The target is a CinA family protein from Streptosporangiaceae.

Target sequence: MIALLAGRGETVAVAESLTAGLIGAALTTPPGASAAFTGGVLSYATELKRRLLGVPSDLLEREGAVHPGVAAAMAAGVRELTGATYGLAATGVAGPDPQDGKPVGTVHLAVSGPAGRVWHRDLHLNGTREEIRRCTANEAVDLLRAALEPSPEEHSG

Starting binder sequence: MRIEFREVDGVRELIIGDDDDDDEPLVVVFGGDPEIVLKAIRRLFPDDPEDLDEAIELFKEFLS

The two are predicted to dock like this:
């Protein structure tokens, strides 16, 4: 993953909430990962998602922090903050309690890339807090991989 | 709002915590480029120029 970005002269930054750094750790496990990983944001506070990542306040007030639009805004925000080629974001509910009116296992992933391109994935996971967080990190890396594959500018579906 | 700078395993971190009573951070910004951290500082203190100036000075001291 990270070697592919480095070979293209491209970079990635992460915006994590429920995963608490697991996405960044997964991306940087291979040797030489620092060449393409520009950094990230762990954001636990809803207000600071707005201030730091530019997540719209009306969206946060209506839907809470666990929402596909929030994931997309977090990805775009971290991409803009860091200057990375891609921004990768995850928000969701790891448990043990529901959050923002969403059940445990609700996860939204997004990638923000060049030319306004956005990739999105919604998950409904089962398991412990630790299992949900780890599965989320794996799915986030996989979404980034899918975004790096060649594809037409327009999507049917 | 509390602000800390630290370096862990060669990675620079800006840590924001709650002033009132909080051992857990509200935000962690991490990365190598000081300009990224400066942009984050400016976003976190948009309406408080004294706090902004203090945060920037603390960051400069951390880098020195």
């Amino acid at each position: 993953m990270i070697a592919l970005l480095a070979g293209r002269g491209e970079t990635v930054a992460v915006a994590e909430s429920l995963t608490a750094g697991l996405i960044g750790a997964a991306l940087t496990t291979p040797p030489g990962a620092s060449a393409a990983f520009t950094g990230g944001v762990l954001s636990y506070a809803t207000e600071l998602k707005r201030r730091l990542l530019g997540v719209p306040s009306d969206l946060l007030e209506r839907e809470g922090a666990v929402h596909p639009g929030v994931a997309a805004a977090m990805a775009a925000g971290v991409r803009e903050l860091t200057g990375a080629t891609y921004g990768l974001a995850a928000t969701g509910v790891a448990g043990p309690d529901p959050q923002d009116g969403k059940p445990v296992g609700t996860v939204h992933l997004a990638v923000s890339g060049p030319a306004g391109r956005v990739w999105h994935r919604d998950l409904h996971l089962n398991g412990t807090r630790e299992e949900i967080r780890r599965c989320t990190a794996n799915e986030a890396v996989d979404l980034l991989r899918a975004a790096l594959e060649p594809s037409p500018e327009e999507h049917s579906g | 709002m509390r602000i800390e700078f630290r370096e862990v395993d060669g990675v620079r971190e800006l840590i924001i915590g709650d002033d009132d009573d909080d051992d857990e951070p509200l935000v962690v910004v991490f990365g190598g480029d000081p300009e990224i951290v400066l942009k984050a500082i400016r976003r976190l203190f948009p309406d408080d120029p004294e706090d902004l100036d203090e945060a920037i000075e603390l960051f400069k001291e951390f880098l020195s």

All structures and binding outcomes here were predicted by computation, and none was measured.

The first step made I16V, V28I and F30Y in the starting binder, the initial reference. I16 had no steady contact, V28 paired its backbone with target L42, and F30 paired with target G40 while covering F37 and G39 to L42. Predicted binding was essentially unchanged, so the reference stayed. The similar side chains preserved both pairings, though Y30 lost target V41.

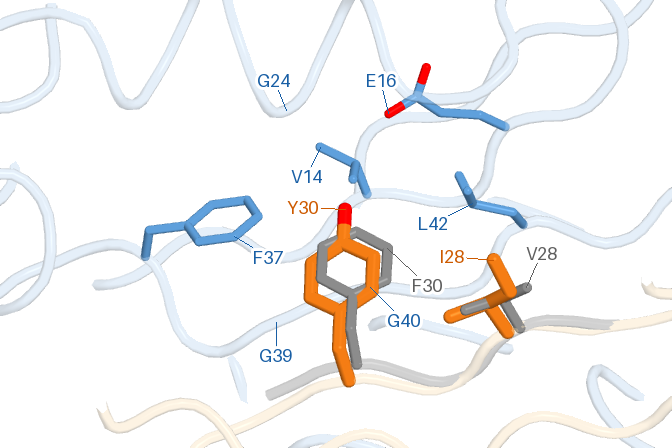
F30Y and V28I near target F37, G40 and L42, with old side chains gray, new ones orange and target residues blue. These views use one predicted model apiece and draw its polar contacts as dashes; the description keeps to bonds found in a majority of the models.

V11F, D51R and K60R replaced binder residues with no lasting target contact. The design ranked higher and became the reference. F11 lay against target F37 and G39, and binder G32 gained a backbone hydrogen bond to target T38. Neither arginine made steady contact, making the aromatic ring the likeliest contributor, though it was not isolated.

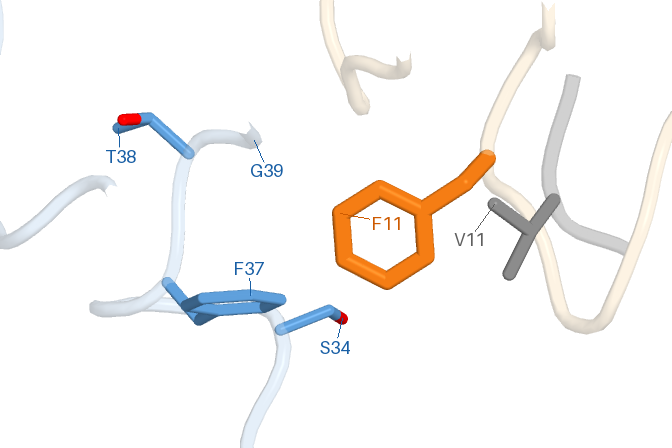
V11F beside target F37 and G39.

Next came V28A, I36V and L44K, at residues resting on target L42, T82 and L52, respectively. Predicted binding was greatly reduced. A28 and V36 kept their partners, but K44 moved to target L48, and backbone bonds to target Y44 and T38 disappeared. Trimming two nonpolar side chains and charging a third may have loosened the interface.

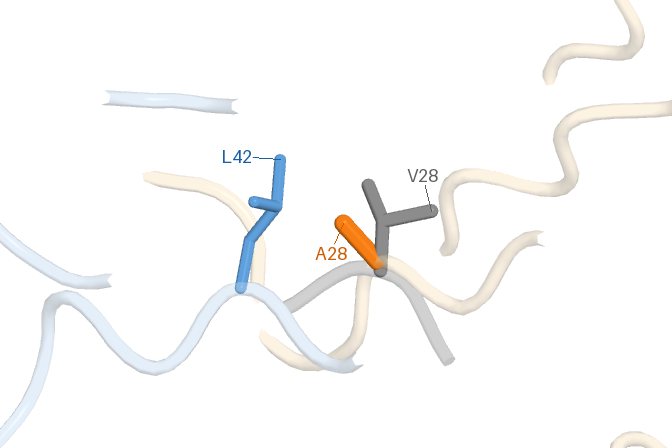
V28A beside target L42.

V27I, V28Y and F30L altered the binder strand where it met target S43, L48 and L52, then L42, then the F37 patch. This was computed to be unfavorable. I27 took over the pairing with target L42, Y28 moved to G40 and V41, and L30 was left with glancing contacts. The strand had apparently slipped out of register.

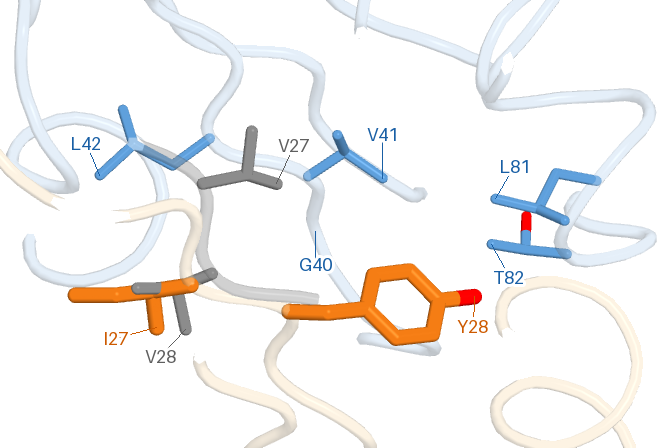
V27I and V28Y near target G40, V41 and L42, with the old binder overlaid on the new pose.

L26M, V28K and F30H changed the residues whose backbones paired with target Y44, L42 and G40. The design was predicted to bind more weakly. Those pairings survived, but H30 no longer reached target L42. More polar side chains at 28 and 30 probably suited this nonpolar surface less well.

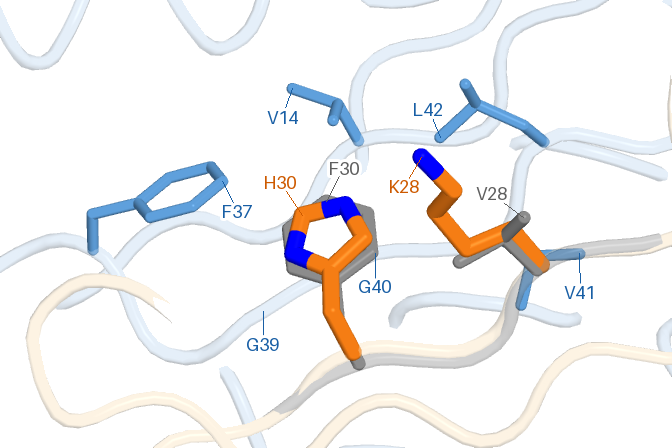
F30H and V28K near target F37, G40 and L42.

V28I and F30Y, at the residues paired with target L42 and G40, were then combined with V37I, which had no steady partner. The edits were predicted to be tolerated, and the reference stood. I28 and Y30 reproduced the old contacts, as conservative replacements often do.

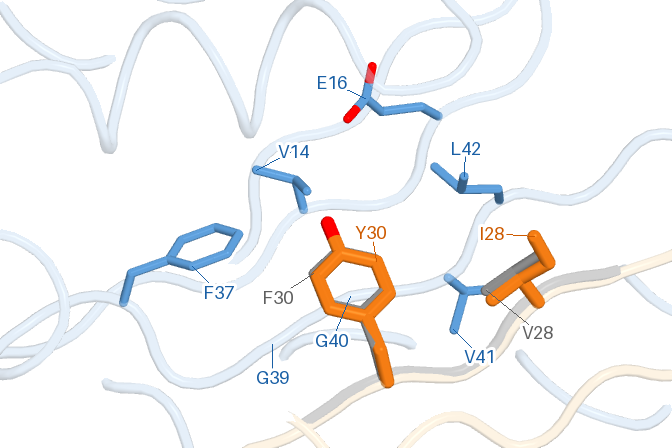
F30Y and V28I beside target F37, G40 and L42.

In F11L, P25E and L44V, the old residues had covered target F37 and G39, brushed Y44, and contacted R51 and L52, respectively. The design ranked lower. E25 and V44 kept similar contacts, but L11 lost target G39, and binder G32 lost its bond to target T38. Leucine may have covered the patch less well than a flat ring.

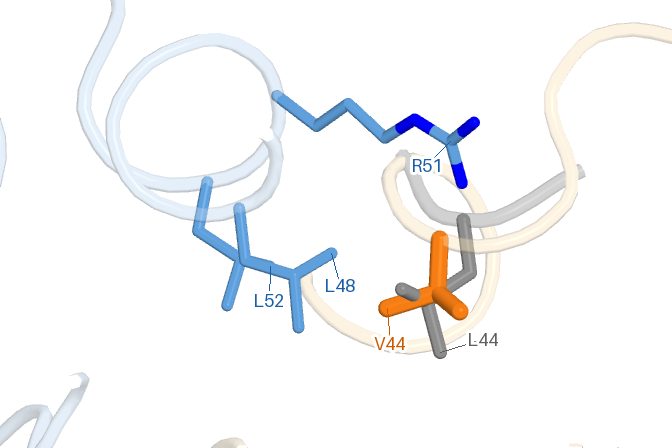
L44V near target L48, R51 and L52.

The next step made V29Y, F30M and R43A. V29 had touched target V41, F30 had covered the F37 patch, and R43 had formed a salt bridge with target E80. Predicted binding fell sharply. The pose shifted: Y29 took the old place of F30, binder V27 paired with target L42, and A43 lost the bridge. The patch seemed to attract the aromatic ring even at the expense of strand register.

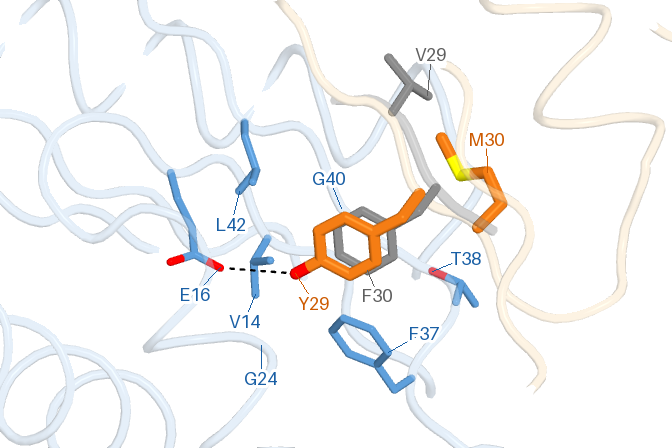
V29Y and F30M near target F37, T38 and G40, with the old binder overlaid on the new pose.

F30Y, G31A and P46E changed the ring on the F37 patch, a glycine skimming target T38 and G39, and a loop proline without steady contact. The combination was predicted to be advantageous and became the reference. Y30 and A31 kept similar contacts, E46 approached the oppositely charged target R51, and binder L26 gained a backbone bond to target A45. Since F30Y had appeared in neutral steps, the other edits were likelier sources of the gain.

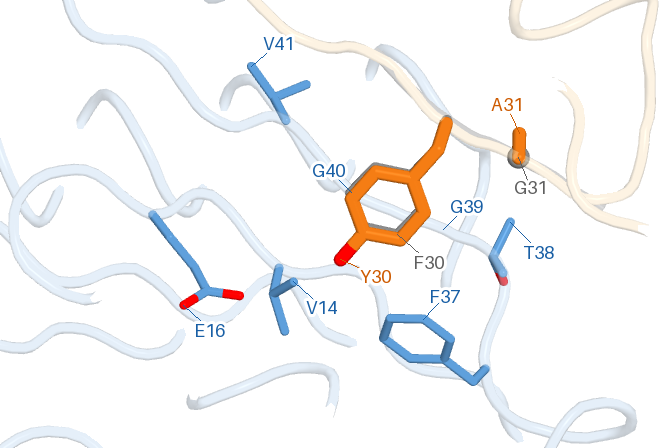
F30Y and G31A near target F37, T38, G39 and G40.

A40M enlarged a helix residue that only grazed target L52 and L81. It was predicted to be damaging. M40 packed against target L81, but binder Y30 lost target L42, L26 lost its packing on A45, and R43 lost its hydrogen bond to L52. The added bulk probably disturbed the surrounding fit.

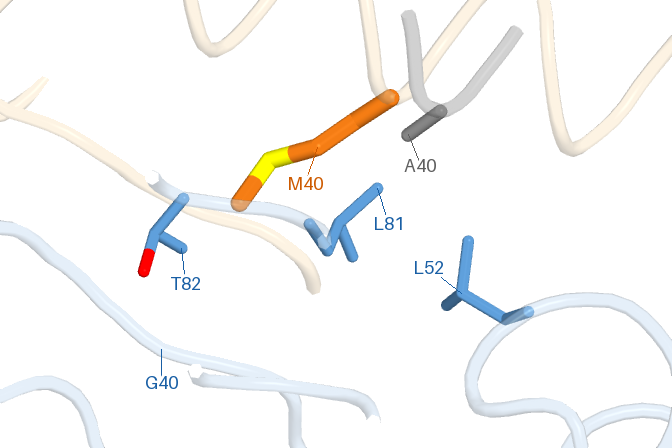
A40M near target L52, L81 and T82.

P25N replaced a loop proline leaning on target Y44. Predicted binding held level, and the proline stayed. N25 made only slight contact with the tyrosine, suggesting that this packing contributed little.

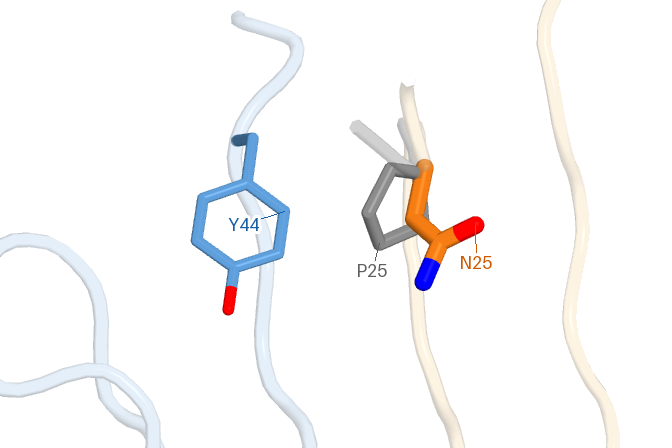
P25N beside target Y44.

F11L, I16E and I36L followed. F11 had been lying on target S34 and F37, I16 had no steady partner, and I36 met target T82. The design ranked far lower. L36 kept its contact, but L11 disengaged and E16 brought a charge near nonpolar target L48. Losing the ring again coincided with losing the backbone bond to target T38, though any of the edits could have contributed.

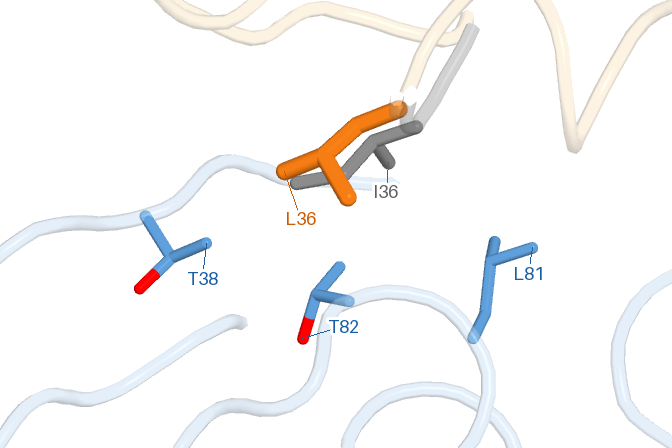
I36L near target T38, L81 and T82.

L44V, on its own, shortened a residue touching target L52. It was predicted to be tolerated, leaving the reference in place. V44 made a backbone hydrogen bond to target R51, while binder V29 picked up L52. This pointed to F11L or P25E as the cause of the earlier three-edit decline that included L44V.

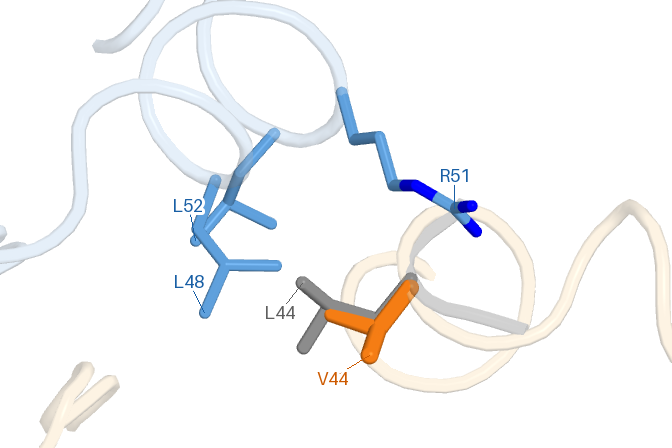
L44V beside target R51 and L52.

F11T, V28M and R43E replaced the residues contacting target F37, L42 and E80, respectively. This was computed to be strongly unfavorable. M28 kept its contacts, but T11 made none that lasted and E43 lost the salt bridge. Removing the ring and placing an acid near target E80 plausibly both cost something.

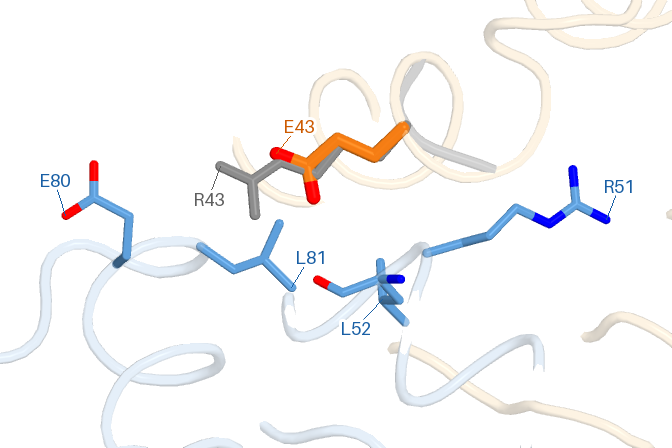
R43E near target R51, L52, E80 and L81.

V27A trimmed a strand residue set against target S43 and L48. Predicted binding improved, and this became the reference. A27 kept target L48, which binder I16 and L26 now also packed against, while contact with target L52 passed from binder L44 to V29. The smaller side chain probably let its neighbors settle closer.

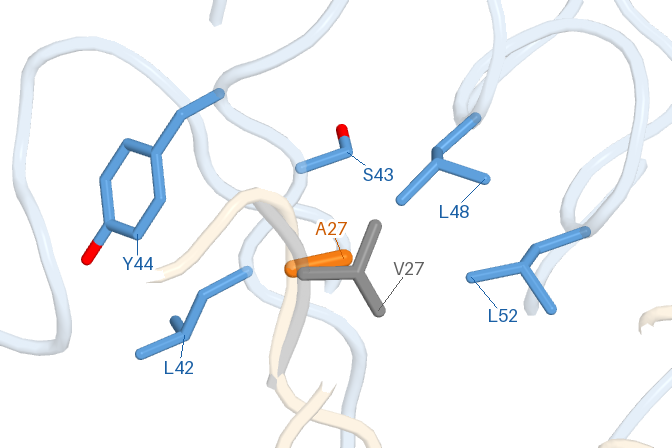
V27A near target S43, L48 and L52.

V28Q, A31T and R43M changed residues that paired with target L42, skimmed T38 and G39, and bridged to E80, respectively. The design was predicted to bind much more weakly. Q28 kept its pairing and T31 bonded to the backbone of target T38, but M43 lost the bridge and binder V29 lost target V41 and L52. The missing charge and the polar group on L42 were plausible causes.

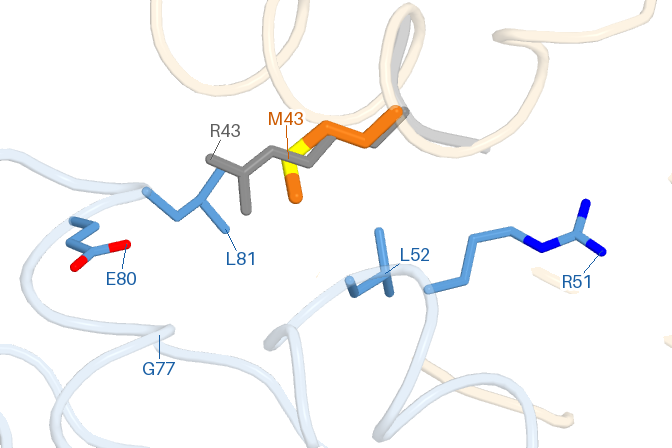
R43M near target L52, E80 and L81.

V28I alone lengthened the side chain resting on target L42. Predicted binding was unchanged, and valine stayed. The contacts were the same, suggesting that either branched, strand-favoring residue suited the site.

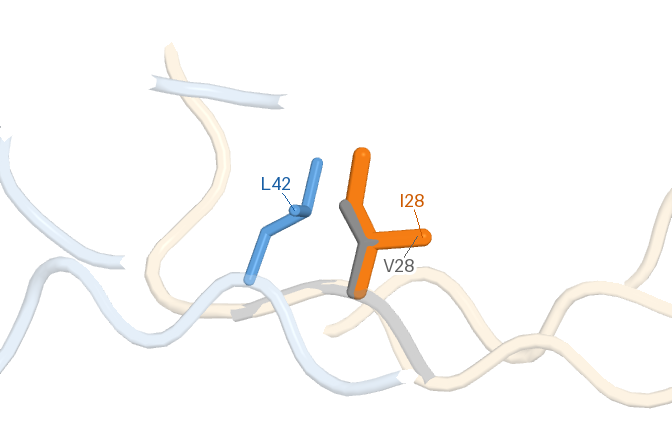
V28I beside target L42.

V37I and L63I, at residues without steady contacts, accompanied R43K, at the partner of target E80. The design ranked about level and was not carried forward. K43 gave up the hydrogen bond to target L52 but kept the salt bridge, suggesting that positive charge mattered more than arginine itself.

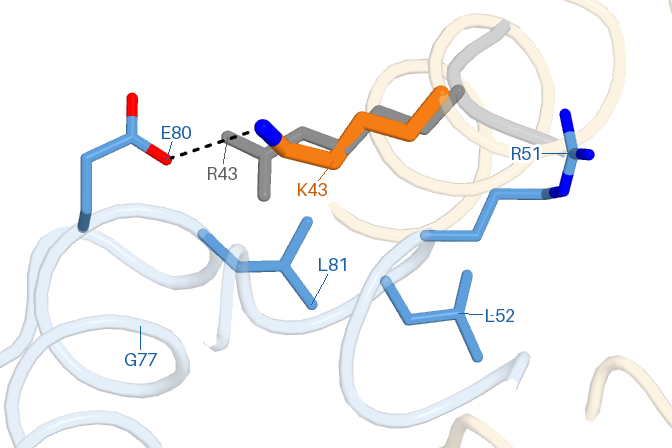
R43K near target L52, E80 and L81.

The best design carried V11F, V27A, F30Y, G31A, P46E, D51R and K60R. It ranked far higher than the start, with a confidently predicted interface.

Final binder sequence: MRIEFREVDGFRELIIGDDDDDDEPLAVVYAGDPEIVLKAIRRLFEDDPERLDEAIELFREFLS

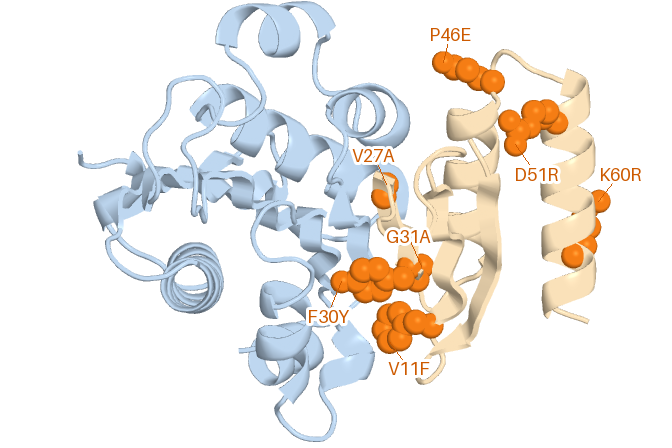
The final complex, with the target pale blue, the binder pale orange and side chains differing from the start as orange spheres.

The predictions favored a binder strand held in register along the target, with binder positions 26, 28, 30 and 32 making backbone bonds to target Y44 and A45, L42, G40, and T38, respectively. They favored aromatic rings over target F37 and G39: phenylalanine at 11, and phenylalanine or tyrosine at 30. Valine or isoleucine suited 28, against target L42, while the small alanine was preferred at 27, beside target L48.

On the binder helix, the favored designs kept isoleucine at 36 against target T82, a small residue at 40, leucine or valine at 44, and arginine or lysine at 43 facing target E80. In the best model, binder K39 also bridged to target E80, and binder E46 and D47 to target R51, although none of these was tested alone.

The predictions argued against added bulk at 40. With less certainty, because the edits came in groups, they also disfavored losing the ring at 11, removing the positive charge at 43, putting polar side chains at 28, and moving the aromatic residue from 30 to a neighboring strand position.